Designing a minibinder against a DjlA domain from Hirschia

The target is a Hirschia protein annotated as containing the N-terminal domain of the co-chaperone DjlA. The site is a mostly helical surface where nonpolar patches lie beside charged side chains.

Target sequence: MLKSFLDRLNGQSPTAPDPTDERTAVAALLVNAARVDQDYTDTEKGLIEAILAHRYEMAPADAEALRLEGEEAEAAAVDNFRFGQVIRDSLPEPDRVPVVEALWSVVLSDETRDAQENEIVRRVVKILDIEPRESVLARQRVEAAMKG

The starting binder has 93 residues: MSERERERAREEEKGIRAIKRALREALEQEDDRSAFGYANIAGTYITRYQFKGMRGEASEEVKRIIAELAREYEEAKAILERRARERERERRR

Predicted starting complex, target first:
Amino acid sequence: MLKSFLDRLNGQSPTAPDPTDERTAVAALLVNAARVDQDYTDTEKGLIEAILAHRYEMAPADAEALRLEGEEAEAAAVDNFRFGQVIRDSLPEPDRVPVVEALWSVVLSDETRDAQENEIVRRVVKILDIEPRESVLARQRVEAAMKG
Amino acid sequence: MSERERERAREEEKGIRAIKRALREALEQEDDRSAFGYANIAGTYITRYQFKGMRGEASEEVKRIIAELAREYEEAKAILERRARERERERRR
């Protein structure tokens, strides 16, 4: 109860949105997706950092720092719901689709795929209020770029 | 380098070429939603390999392939931006 109230104060006010809260939420979702897959490897850390650096136009050191902030937020969280809410409240719908695409990039970066990984992305898609078709198309783009 | 590492490098090169092909095809079909998605993926891979290059971890072969992808990425961005401006002008008419 109190923590939920403090979370609302920290990043959910429409009159003073904190873009740092959105960036941390994206990082936390990517970290969560990497950990569900299996071992959280240096390869996956590098991918997450490249995603963040490209998305937010930041230097390598800043992208690493943001990934580490995402790790702390992910470790402290009960679930992904709040990260999704922050993103939904911070971004218009067309700008949320690239977040889902990044999630599929992380999930599909290891050959291992299972129902848990797919379900996590589906839950995030619902929280982000994105049409399921957009998530399917985003996944297909990631798959096509991997397979050739 | 180990056999595992050599196989991983070949897979990375195949992935980069797949991105190039997918981006080009989406642009030719004027499927700009897909092209934006492939451009984001390309930009991520370019960024990833630029970070490897800064650490001295990229071979000359990979650097050359990434340079090709980067050129196509910049051309794609210019095309997509031009088409987006054209769509915005048509909406305002």

The binder's second helix makes most of the contacts, reaching from the target's Ala50 and Pro60 across to its Glu101 and Arg141. All structures and effects on binding here are computed, not measured. Each mutant is built on, and compared with, the best design so far, called the incumbent. Substitutions are always in the binder.

Lys77, in the binder's third helix, has no steady contact with the target. Does K77E improve predicted affinity? No, it drops sharply, and the starting design stays. Glu77 makes no steady contact either, but the binder shifts, and its Ala18 and Tyr38 leave the target's Ala145 and Ala144. Local contacts do not explain why this charge reversal matters.

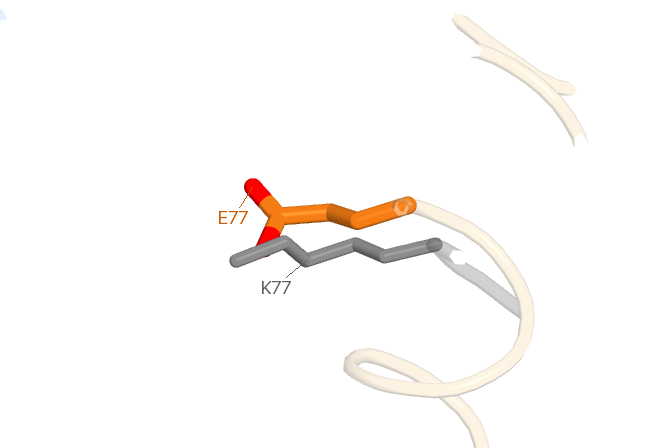
K77E, with no target residue near enough to draw; close-ups show old side chains in gray, new ones in orange and target residues in blue. The close-ups each come from a single predicted structure, whose polar contacts are dashed; the text follows the consensus of the predictions, so the two can differ.

Arg48, in the binder's second helix, rests on the target's Ala50. Is predicted binding diminished in the R48Y mutant? No, it is enhanced, and this becomes the incumbent. Tyr48 keeps that contact and also covers the target's Gly46 and Leu47. A broad, uncharged ring probably suits this nonpolar patch better than arginine does.

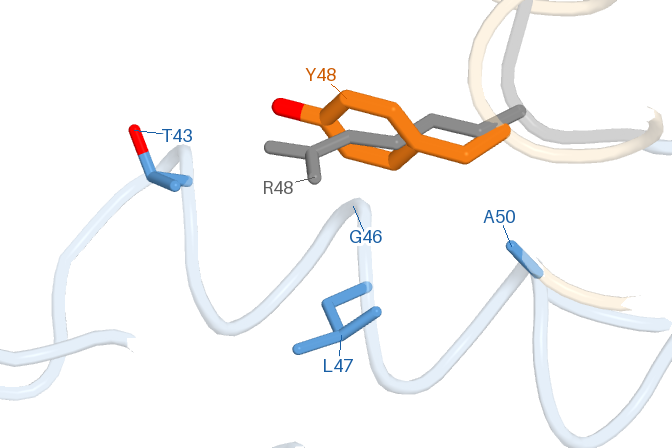
R48Y beside the target's Gly46, Leu47 and Ala50.

On the same helix, Ser34 grazes the target's Arg141, while Thr44 sits against its Ala50 and Ile51. Are S34E and T44I together harmful or helpful to the modelled complex? Helpful, and both are carried forward. Glu34 lies against the target's Arg141 and forms a salt bridge with it, while Ile44 meets its Ile51 and His54. The binder's Arg21 also settles against the target's C-terminal end, as Ala18 and Ile19 lose contact there. Charge pairing or nonpolar packing could be responsible; this mutant cannot separate them.

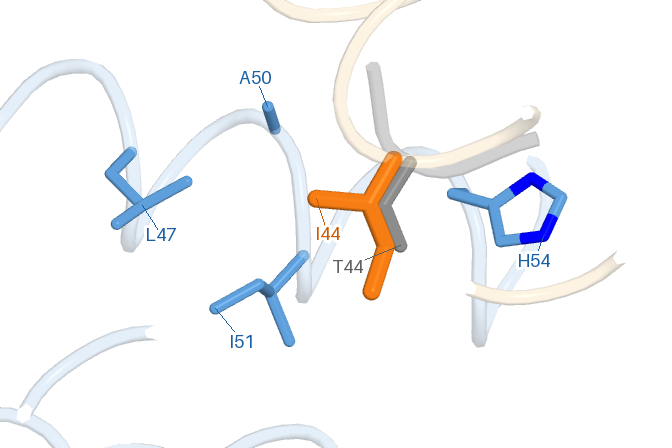
T44I beside the target's Ala50, Ile51 and His54.

The binder's Ile41 nestles against the target's Glu101, Arg141 and Val142, and its Phe51 against Ala53 and Pro60. How do I41L and F51L together affect the predicted bound state? It is essentially unaltered, so the incumbent stays. Leu41 keeps the same partners, and Leu51 touches the target's Glu49, Ala50 and Pro60. Both positions remain hydrophobic, which may be enough.

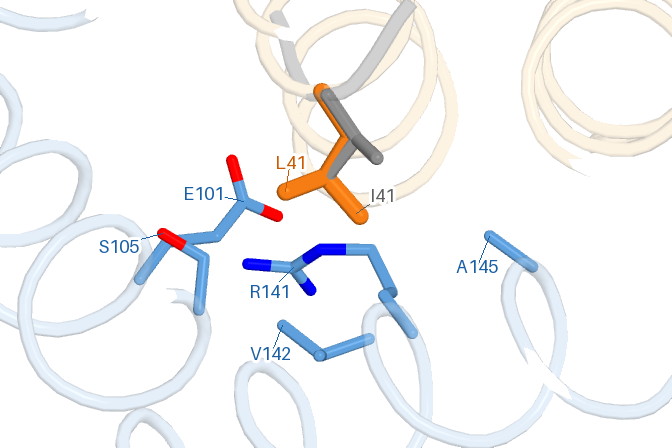
I41L beside the target's Glu101, Arg141 and Val142.

Gly37, in the binder's second helix, only brushes the target's Glu101 and Arg141, while Phe51 covers its Ala53 and Pro60. Does pairing G37H with F51N improve predicted affinity? No, it falls steeply, and the pair is discarded. The binder moves, His37 ends up against the target's Thr43, and Asn51 finds no steady partner. The salt bridge from the binder's Arg33 to the target's Glu134 also breaks. Crowding at 37, lost hydrophobic packing at 51, or both may be to blame.

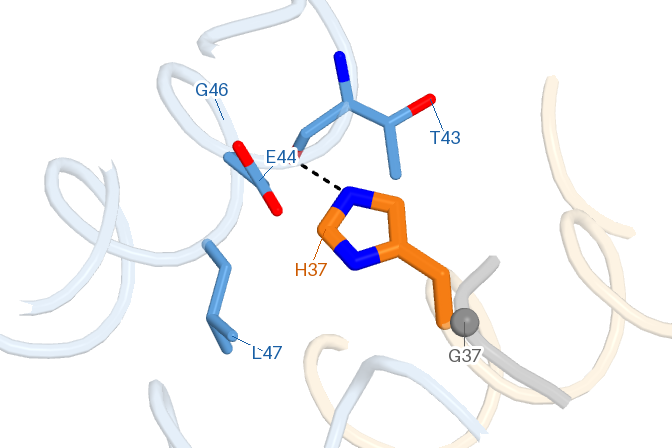
G37H near the target's Thr43, Gly46 and Leu47, with the old binder laid onto the new pose.

The binder's Glu34 both packs and pairs its charge with the target's Arg141. Is predicted binding diminished by E34D? No, it is about the same, and Glu34 stays. The shorter aspartate loses the packing but keeps the salt bridge, suggesting that charge matters more here than length.

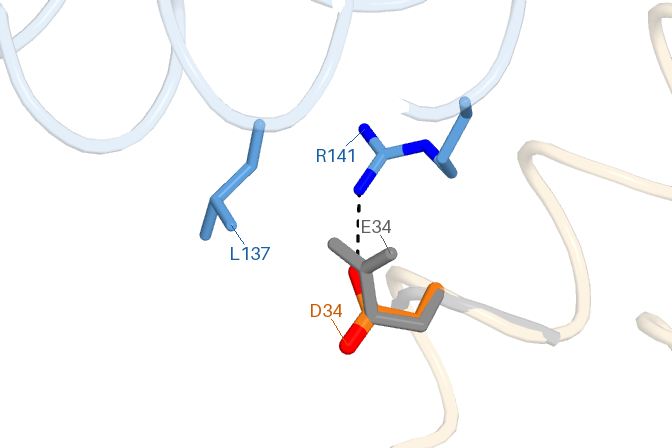
E34D beside the target's Leu137 and Arg141.

The binder's Ile41 touches the target's Glu101, Arg141 and Val142, and its Tyr48 spans Gly46, Leu47 and Ala50. Are I41L and Y48M together harmful or helpful in the model? Neither, and the incumbent stands. Leu41 preserves the contacts, and Met48 still reaches the target's Leu47 and Ala50. A long nonpolar side chain can apparently stand in for the ring.

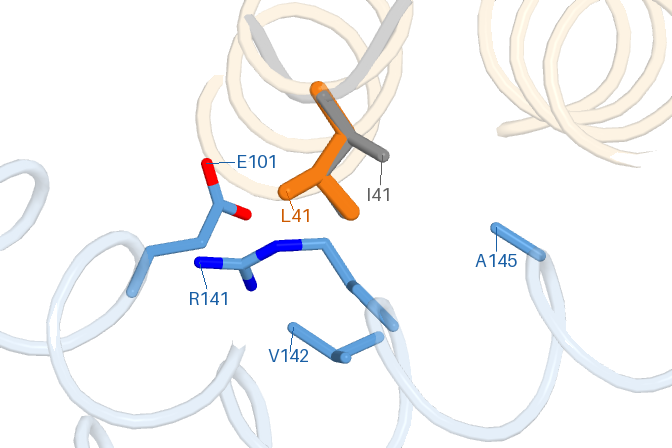
I41L beside the target's Glu101, Arg141, Val142 and Ala145.

Met54, further along the binder's second helix, leans on the target's Pro60. What does M54F do to the predicted bound state? Very little, so methionine stays. The ring meets the same proline and nothing new, so its extra bulk seems to go unused.

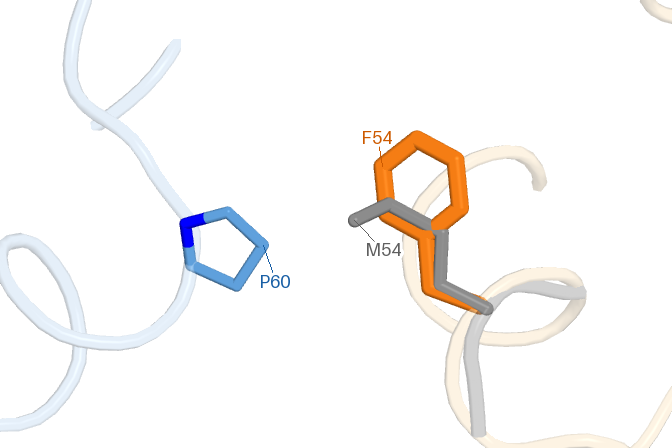
M54F beside the target's Pro60.

Arg21, in the binder's first helix, hydrogen-bonds to the backbone of the target's Ala145 and Met146 and lies against Ala145 and Gly148. Does R21K improve predicted affinity? No, it holds steady, and arginine is kept. Lysine loses the hydrogen bonds but packs along the target's Ala144, Ala145 and Gly148. Either those bonds add little or the packing compensates.

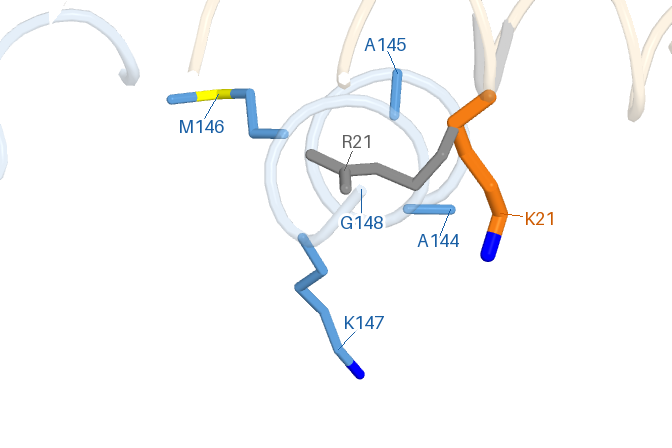
R21K beside the target's Ala144, Ala145, Met146 and Gly148.

The binder's Ile41 sits among the target's Glu101, Arg141 and Val142, and its Ile44 against Ile51 and His54. Is predicted binding diminished when I41Q joins I44F? Yes, and neither is kept. Gln41 hydrogen-bonds to the target's Glu101 and Ser105 but leaves Arg141, while Phe44 adds contacts with its Leu47 and Ser105. The binder's Asn40 loses its hydrogen bond to the target's Glu101. Burying a polar amide or squeezing in a ring may cost more than the new contacts repay.

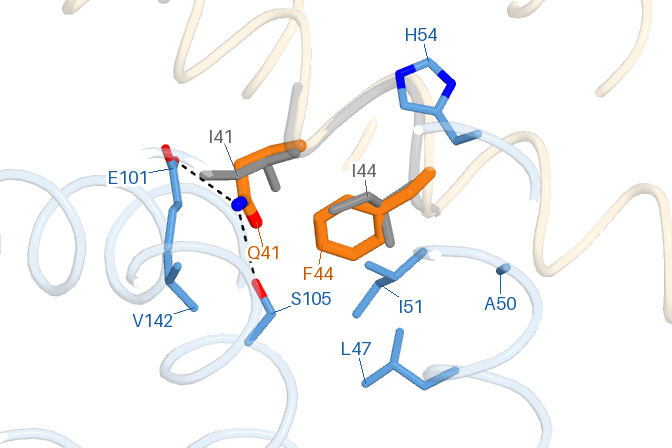
I44F and I41Q among the target's Leu47, Ile51, His54, Glu101, Ser105 and Val142.

The binder's Gly37 lies just within reach of the target's Glu101 and Arg141, and its Tyr48 covers Gly46, Leu47 and Ala50. Is G37H with Y48V harmful or helpful to the modelled complex? Very harmful, so the incumbent remains. His37 presses against the target's Val97, Glu101 and Arg141 and hydrogen-bonds to Glu101, while Val48 reaches only Ala50. The binder shifts, and its Arg21 and Glu34 lose their packing. Histidine may be levering the helix out of place, though the shorter side chain at 48 could also contribute.

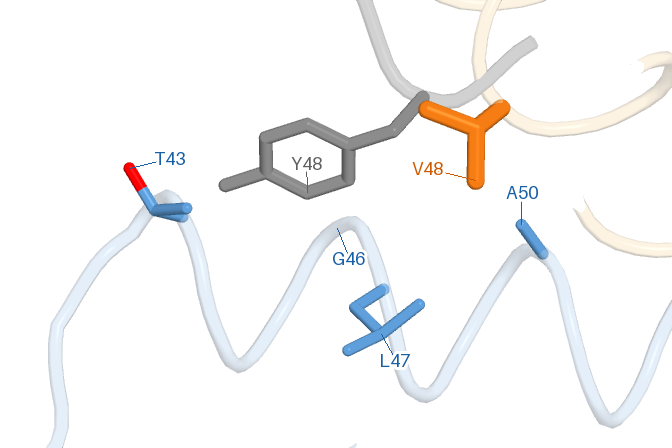
Y48V beside the target's Gly46, Leu47 and Ala50.

Gln29, in a binder loop, has no lasting contact with the target. How does Q29S affect the predicted bound state? It is much the same, and the substitution is set aside. Serine also stays clear of the target, which probably explains the indifference.

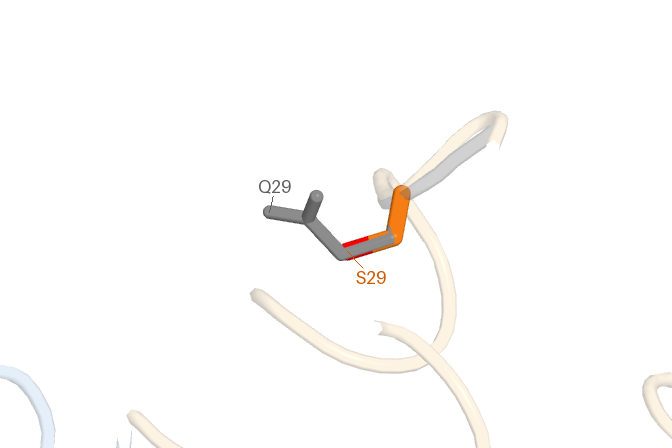
Q29S, with no target residue close enough to draw.

Gly43, in the binder's second helix, skims the target's His54. Does G43A improve predicted affinity? No, it is steady, and glycine stays. The new methyl group rests on that histidine, but the binder's Ile44 loses it and Tyr48 loses the target's Ala50. The gain and losses may simply cancel.

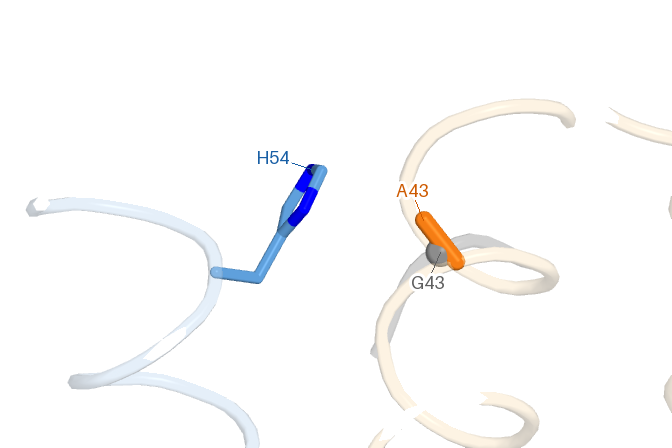
G43A beside the target's His54.

The binder's Gly37 grazes the target's Glu101 and Arg141, and its Phe51 lies on Ala53 and Pro60. Is predicted binding diminished by G37F together with F51K? Yes, severely, and the mutant is dropped. No reliable bound arrangement emerges, so new contacts cannot be assigned. A bulky ring in a tight space and a charge on a nonpolar patch are both plausible causes.

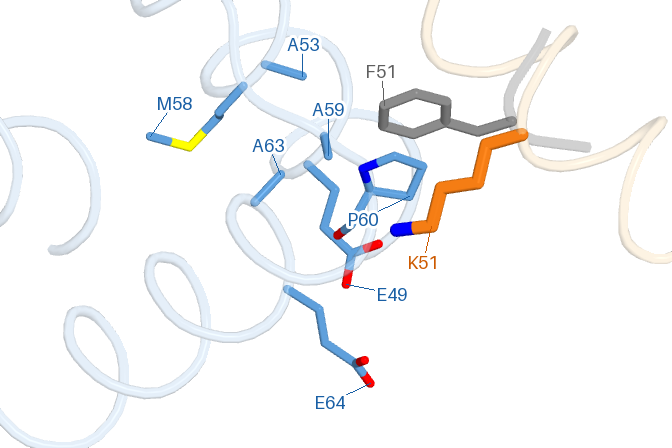
F51K near the target's Ala53 and Pro60, with the mutant laid onto the incumbent's pose.

Lys20, in the binder's first helix, does not touch the target consistently. Is K20R harmful or helpful in the model? Roughly neutral, so lysine stays. Arginine keeps the charge and likewise finds no steady partner, although elsewhere the binder's Tyr73 picks up the target's His54.

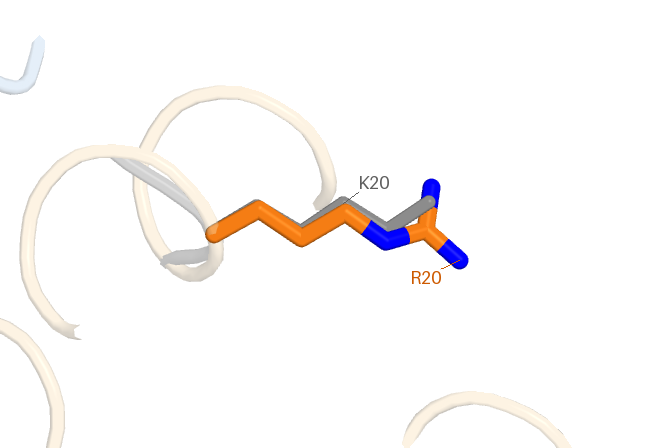
K20R, with no target residue near enough to show.

The binder's Arg21 hydrogen-bonds to the backbone of the target's Ala145 and Met146, while its Ile44 contacts Ile51 and His54. What do R21K and I44T together do to the predicted bound state? They leave it largely unaltered, and the incumbent stays. Lys21 packs as it did alone, and Thr44 returns to the target's Ala50 and Ile51. Since R21K alone is neutral, isoleucine at 44 seems dispensable, which points to S34E as the likelier source of their earlier joint gain.

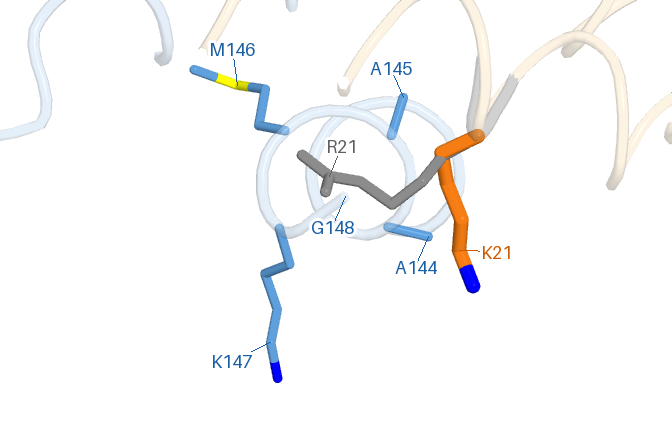
R21K beside the target's Ala144, Ala145 and Gly148.

The best design carries R48Y, S34E and T44I. It has a confidently modelled interface and is predicted to bind far better than the starting design.

Final sequence: MSERERERAREEEKGIRAIKRALREALEQEDDREAFGYANIAGIYITYYQFKGMRGEASEEVKRIIAELAREYEEAKAILERRARERERERRR

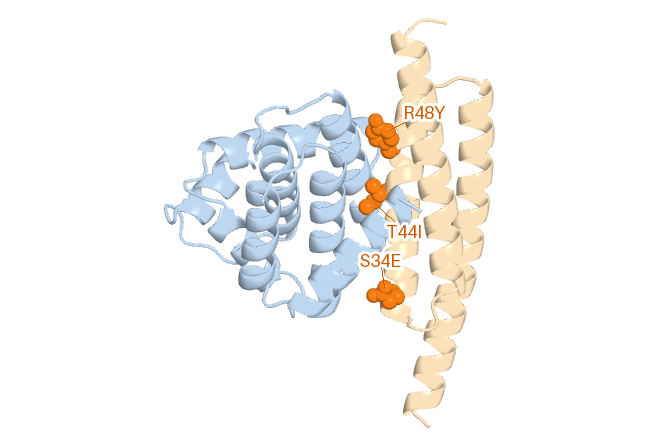
The final complex, with the target in pale blue, the binder in pale orange and the side chains changed from the start as orange spheres.

The predictions favor a binder whose second helix combines nonpolar packing with flanking charge pairs. Position 48 prefers a large, uncharged side chain over the target's Leu47 and Ala50, with tyrosine the clearest gain and methionine tolerated. Position 34 suits either acidic residue opposite the target's Arg141, while the neighboring Arg33 pairs with its Glu93 and Glu134. Hydrophobic residues fit at 41 (isoleucine or leucine) against the target's Val142, and at 51 (phenylalanine or leucine) and 54 (methionine or phenylalanine) against its Pro60. Position 44 accepts isoleucine or threonine, and 21 arginine or lysine.

The predictions also favor keeping Gly37 and, for reasons the contacts leave unexplained, avoiding glutamate at 77. Bulk at 37, polar or charged residues at 51, valine at 48, and glutamine at 41 with phenylalanine at 44 are best avoided too, though each of these appears only in a double mutant, so its individual cost is uncertain.